Reshaping a minibinder against a ferric uptake regulator

The starting design was a 64-residue minibinder with no well-defined predicted placement on its target, the ferric uptake regulation protein from Alphaproteobacteria. All structures and binding effects described here were computed, and none was measured.

Target sequence: MHDLIRQAEALCQRSGMAFTAPRRRVLEILAASETPMKAYDLISKAGEGGQATKPPTVYRALDFLCQLGLVHRIEQDATFVACNHAGHSHPMALFVCNTCLKATEVAYDEVAHILEKAGEVQGFHLTRLVVEGRGQCQECALAA

Starting binder sequence: SEPPRLRIEDLTIYMIDPDGDTIIIYIKIDEDGDPTVYVRSDGPVDEDDLEDVPVEVVLKFEVR

Modelled complex:
Amino acid sequence: MHDLIRQAEALCQRSGMAFTAPRRRVLEILAASETPMKAYDLISKAGEGGQATKPPTVYRALDFLCQLGLVHRIEQDATFVACNHAGHSHPMALFVCNTCLKATEVAYDEVAHILEKAGEVQGFHLTRLVVEGRGQCQECALAA
Amino acid sequence: SEPPRLRIEDLTIYMIDPDGDTIIIYIKIDEDGDPTVYVRSDGPVDEDDLEDVPVEVVLKFEVR
Repeated sequence: MHDLIRQAEALCQRSGMAFTAPRRRVLEILAASETPMKAYDLISKAGEGGQATKPPTVYRALDFLCQLGLVHRIEQDATFVACNHAGHSHPMALFVCNTCLKATEVAYDEVAHILEKAGEVQGFHLTRLVVEGRGQCQECALAA
Repeated sequence: SEPPRLRIEDLTIYMIDPDGDTIIIYIKIDEDGDPTVYVRSDGPVDEDDLEDVPVEVVLKFEVR
């Protein structure tokens, strides 16, 4: 039983938004995936079972889900992953294992403070801050 | 015996301003855990201009 789909339904219901079949399908595929997925892989997966799923429908579903904080876009490689903290979102860093490609969400409040200070020195006004990390998860390190 | 954690090898930060200009901060962490910071601008900024930016920030990750 997947709690993220229930959270998405509740969020849409409270906000007066439609949790349409394509939006649900895309979120289900991402929630079941252990690794981030590219949009074209999502389009291919969504078309399994005889449903015709057009690329624009998937892109709009991804945009909707990202705006609601249910899905994260990984900027380094333009992939998508379901958010495990959708209920009370704070800015989250995404760390990806270089071996197994699993993504982990980490709160970055401490990093954000450092970056805000550095930005003030540069006179740079931030509209958006994206933090992504790469490394090796403990499982892969132990398997080596 | 410590809890499982991700060993971080690098970190990429995208700082995006209202005009869409992007500063990319790349932090590479060596085997001793010491970070080295590289700064790039995505846009019309010359790479030589980046050498004049006072953003040589050494970030140390402390082990608790």

The first trial, E2L/D17N/V63N, altered a loop, the first strand and the helix of the binder, none of which yet had dependable contacts. The predicted effect was positive, and this became the running best. Binder Asn17 lay against target Phe124, while Leu2 and Asn63 found no lasting partner. A neutral amide may suit an aromatic neighbor better than a carboxylate does, although the edits were not tested separately.

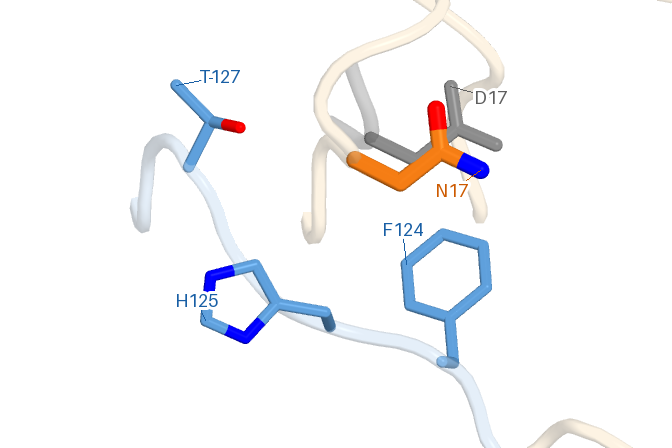
D17N is shown with target Phe124, His125 and Thr127, with the old side chain gray, the new one orange and the target residues blue. These views use one predicted model apiece and draw its polar contacts as dashes; the text follows the consensus of the predictions, so the two can differ.

Trial 2 made R7H/E9Y/L11Y in the first strand. Binder Arg7 and Glu9 had paired backbone to backbone with target Gln136 and Arg134, Glu9 also hydrogen-bonding to target Asn98, and Leu11 had touched target Phe95 and Val131. The calculation disfavored the variant, which lost its defined placement. Two bulky tyrosines may have crowded the paired strands.

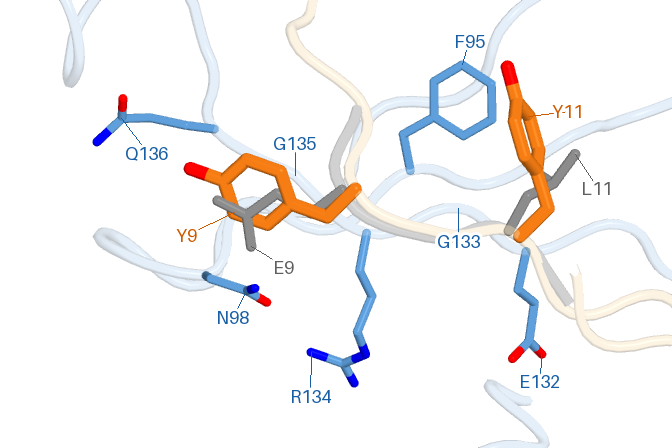
E9Y and L11Y are shown with target Phe95, Asn98 and Arg134.

Trial 3 combined L11Y/M15L/N17L. Besides Leu11, it replaced binder Met15, which had met target Phe124 and Leu126, and Asn17, also beside Phe124. The modelled interaction became far weaker, and no reliable arrangement emerged. L11Y was common to this trial and the previous one, making it a suspect without proving it responsible.

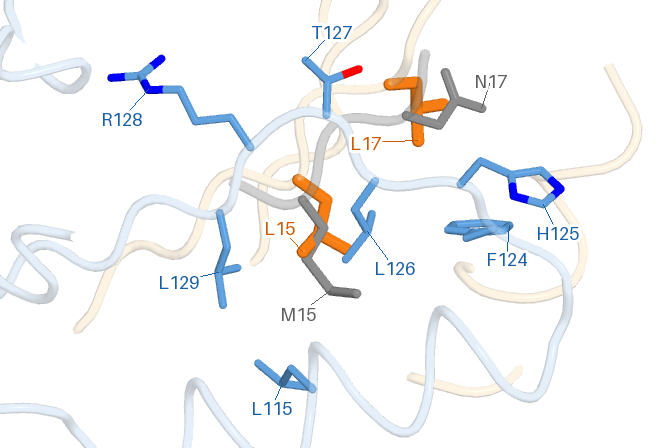
M15L and N17L are shown with target Phe124, Leu126 and Thr127.

In trial 4, D10E lengthened a binder residue whose backbone bonded to that of target Arg134. The edit was predicted to improve binding and was kept. Glu10 preserved that bond and added one to target Gln76, probably through the reach of its extra methylene. Elsewhere, binder Met15 exchanged target Phe124 for Leu115, and binder Val45 picked up Phe124.

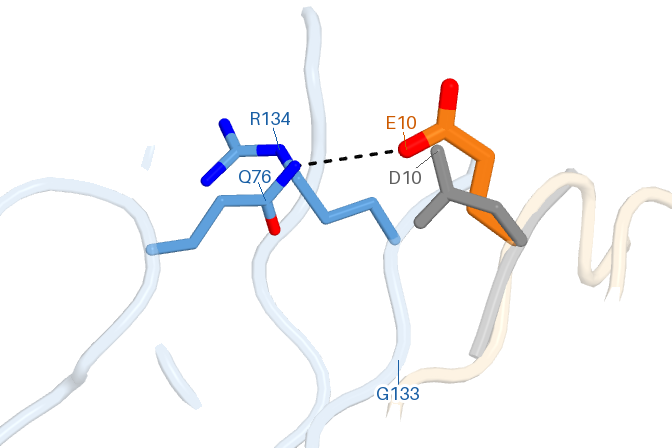
D10E is shown with target Gln76, Gly133 and Arg134.

Trial 5, S1E, changed the binder's first residue, which had no regular target partner. The predicted effect was neutral, so serine stayed. Glu1 was equally unengaged, presumably leaving its charge little to act on, although binder Val53 gained a contact with target Ala118.

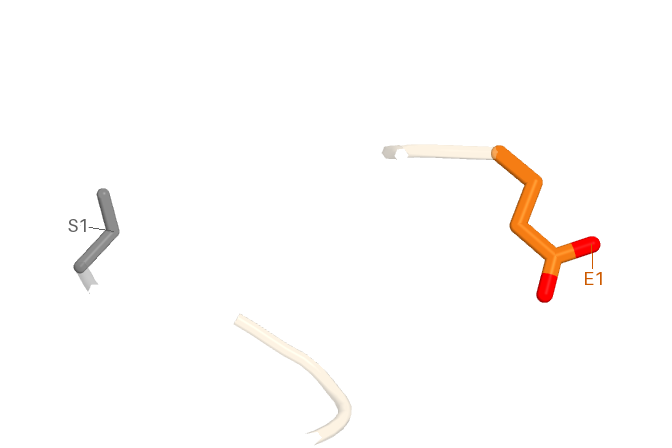
S1E is shown with the old binder overlaid on the new pose and no target residue close enough to draw.

Trial 6 introduced F61L in the binder's helix, where phenylalanine had made no consistent contact. The calculation favored it, giving a new running best. Leu61 settled against target Val106 and Val111, suggesting that its smaller, flexible side chain fitted this nonpolar patch better than a rigid ring. The backbone of binder Pro3 also bonded to target Gln138, while Val45 left target Phe124.

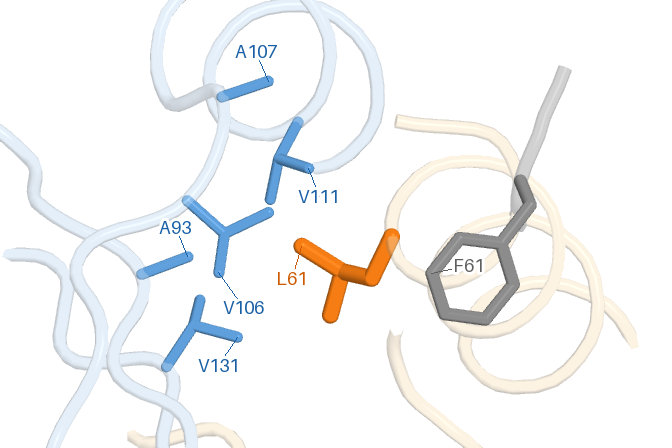
F61L is shown with target Val106 and Val111, the old binder overlaid on the new pose.

Trial 7 tested E10S/T12Y/N17L. Binder Glu10 and Thr12 had paired with the backbones of target Arg134 and Glu132, and Asn17 had touched target Phe124 and made a backbone hydrogen bond with Thr127. The predicted effect was strongly negative, leaving the binder's position uncertain. Backbone bonds do not require a particular side chain, so the edits may have disturbed the strand's fit indirectly.

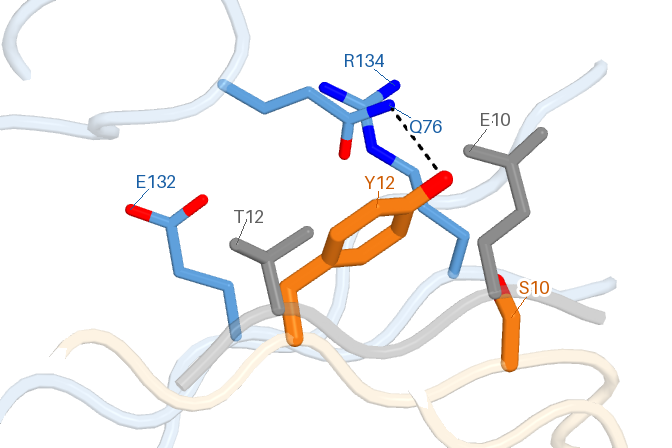
E10S and T12Y are shown with target Gln76, Glu132 and Arg134.

In trial 8, the edits were M15F/D46P/K60Q. Binder Met15 had rested on target Leu115 and Leu126, Asp46 had made a backbone hydrogen bond to target Gln122, and Lys60 had lain against target Ile114. The combination was predicted to impair binding greatly. Phe15 added target Phe124 and Leu129 as partners, but Pro46 and Gln60 disengaged, and binder Asp21 and Val45 lost contacts. Proline lacks an amide hydrogen and restricts the backbone, which may have upset the loop facing Gln122.

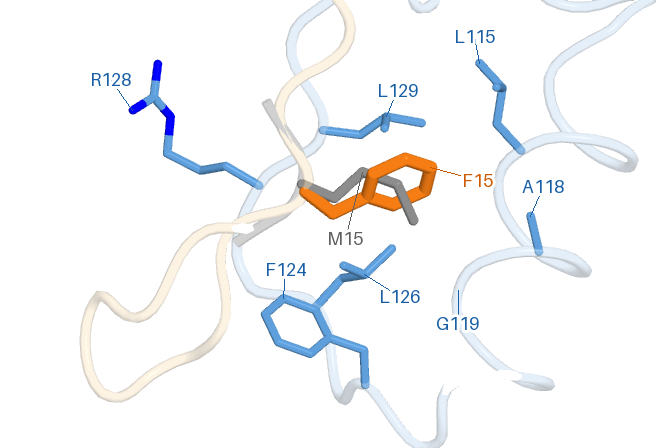
M15F is shown with target Leu115, Phe124, Leu126 and Leu129.

Trial 9 made P4R/L6A/R7K. Binder Pro4 had grazed target Gln138, Leu6 had sat against target Phe95 and Val106, and Arg7 had held target Gln136 by backbone pairing and a further hydrogen bond. The calculation strongly disfavored the change. Arg4 only brushed target Ala141, Ala6 skimmed target residues 136 to 138, and Lys7 kept just the backbone pairing. Binder Pro3 and Ile8 also lost contacts. Removing leucine's nonpolar bulk plausibly loosened this end of the strand, though the other edits may have contributed.

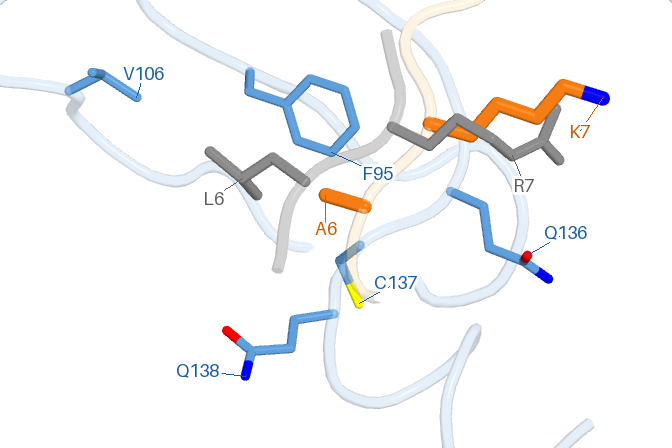
L6A and R7K are shown with target Phe95, Val106 and Gln136.

Trial 10, L61I, replaced the binder leucine lying on target Val106 and Val111 with its isomer. The modelled interaction weakened, and leucine was retained. Ile61 no longer held the patch, binder Glu56 lost target Ile114, and binder Val45 and Asp46 lost target Gln122. Branching next to the backbone probably gave the side chain a less suitable shape, despite its identical size.

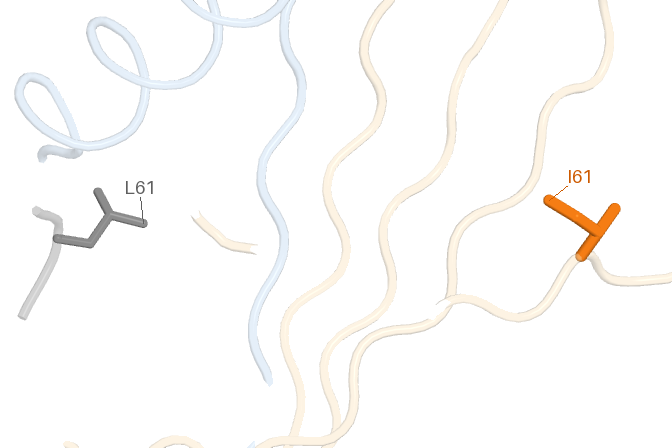
L61I is shown with the old binder overlaid on the new pose and no target residue within drawing range.

Trial 11 tried L6F/R64Q. Binder Leu6 had contacted target Phe95 and Val106, and Arg64 had contacted target Val106 and Ala107. The modelled interaction grew stronger, and both edits were carried forward. Phe6 spread across target Phe95 to Cys97 and Arg134 to Cys137, while Gln64 kept Val106. Binder Leu11 and Leu61 gained contact with target Phe95, and Asp49 with target Val121. A ring bridging two target segments is an attractive explanation, but its share cannot be separated from that of R64Q.

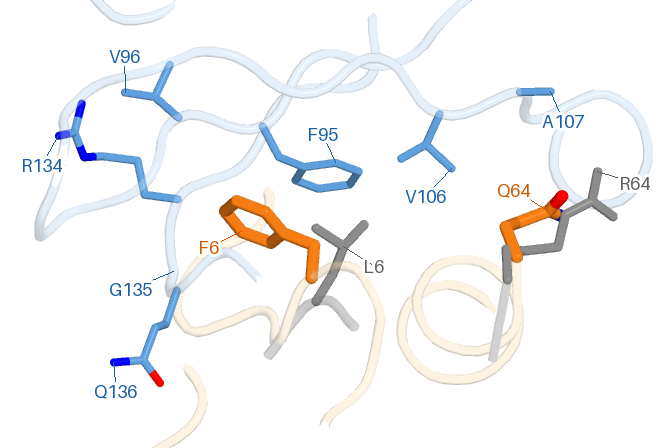
L6F and R64Q are shown with target Phe95, Val106, Ala107 and Arg134.

Trial 12, R7K/P18A, changed the binder arginine bonded to target Gln136 and the proline resting on target Thr127. Predicted binding was essentially unchanged, and the running best stood. Lys7 retained only the backbone bond, Ala18 lightly met target His125 and Thr127, and binder Asp21 lost target Phe124. Arginine's additional bond thus seemed dispensable, making R7K a less likely cause of the decline in trial 9.

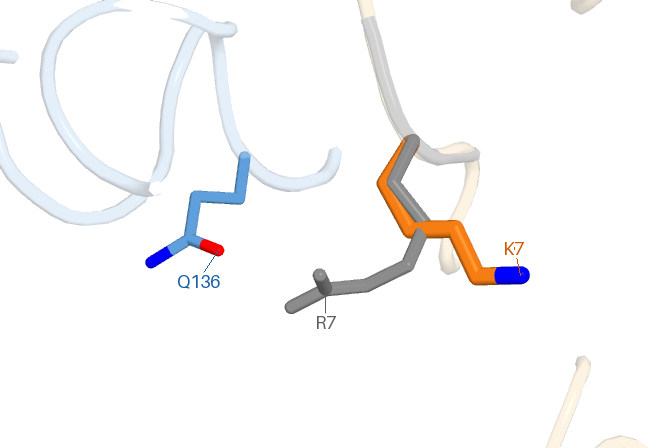
R7K is shown with target Gln136.

In trial 13, V53T altered a binder helix residue in glancing contact with target Ile114, Leu115 and Ala118. The predicted effect was negative. Thr53 made no persistent contact, and binder Asp46, Asp49 and Glu56 lost their partners on the target helix, although Ile13 gained target Val131. Threonine resembles valine in shape, so its hydroxyl was probably unwelcome on this nonpolar surface.

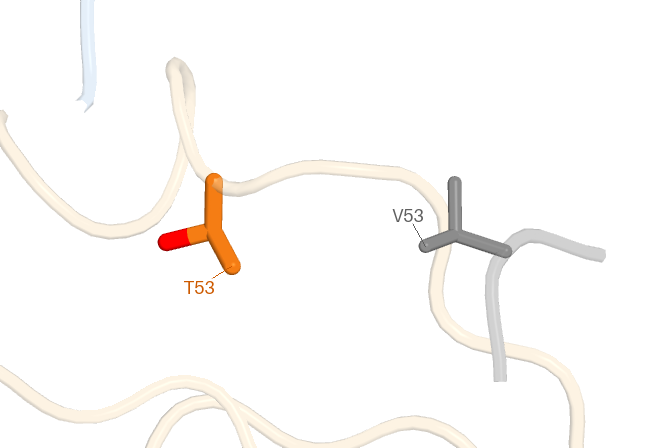
V53T is shown with the old binder overlaid on the new pose and no target residue near enough to include.

Trial 14 combined E10H/D49S. Binder Glu10 had paired with the backbone of target Arg134, and Asp49 had leaned on target Val121. The pair was disfavored by the calculation. His10 kept the pairing and also lay against Arg134, but Ser49 came away, and binder Asp46, Glu56 and Val57 lost contacts with the target helix. Either removing a negative charge near arginine or shortening the loop side chain could have mattered.

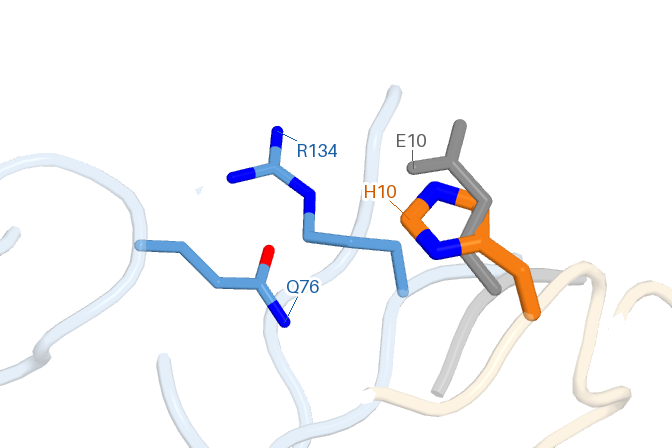
E10H is shown with target Gln76 and Arg134.

Trial 15 made V57A, where the binder's helix met target Val111 and Leu115. It was predicted to impair binding and was set aside. Ala57 only grazed Val111, and binder Asp46, Asp49 and Glu56 again lost their partners. A lone methyl group was probably too small to fill the space between the helices.

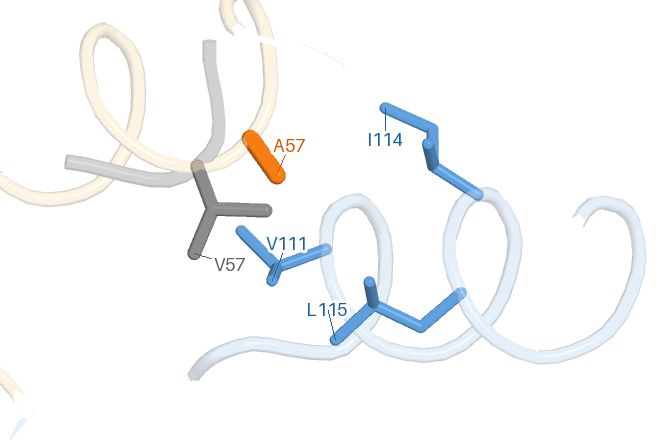
V57A is shown with target Val111, Ile114 and Leu115.

Trial 16, D49E, extended the binder loop residue beside target Val121. The calculation showed no real preference, so aspartate remained. Glu49 made the same contact, suggesting that either acidic side chain could serve there.

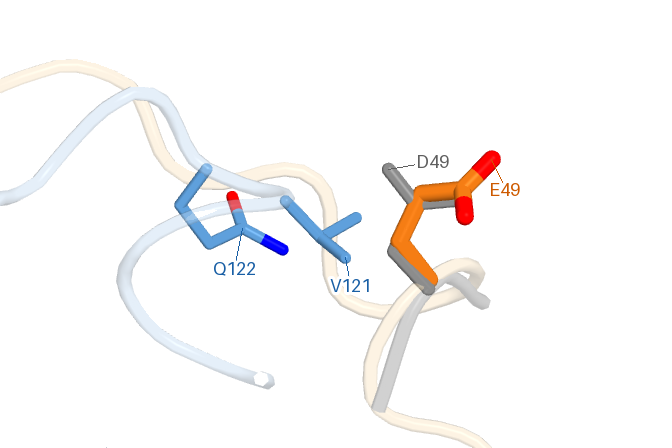
D49E is shown with target Val121 and Gln122.

The overall best was the design from trial 11, carrying E2L/L6F/D10E/D17N/F61L/V63N/R64Q. It was predicted to bind far better than the start, through a confidently modelled interface.

Final binder sequence: SLPPRFRIEELTIYMINPDGDTIIIYIKIDEDGDPTVYVRSDGPVDEDDLEDVPVEVVLKLENQ

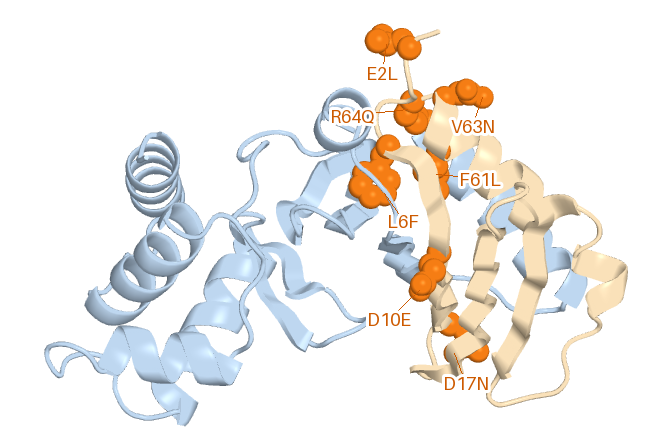
The final complex is shown with the target pale blue, the binder pale orange and the side chains that differ from the start as orange spheres.

For this target, the predictions favor a binder strand, roughly residues 5 to 17, whose backbone pairs along target Thr127 to Gln138. Its side chains should cover the neighboring nonpolar surface: a large hydrophobe such as Phe6, with Ile8 and Leu11, around target Phe95, and Ile13 and Met15 against target Leu115. Glutamate is preferred to aspartate at binder position 10, although its bond to target Gln76 did not persist, and Asn17 is compatible with target Phe124.

The predictions also favor a binder helix presenting aliphatic Val53, Val57 and Leu61 to the surface formed by target Phe95, Val111, Ile114 and Leu115, with the preceding loop close to target Val121 and Gln122. On the binder they disfavor threonine at 53, alanine at 57, and isoleucine or phenylalanine at 61. Tyrosine at 9, 11 or 12, alanine at 6, leucine at 17 and proline at 46 also warrant caution, though each was tested only alongside other edits.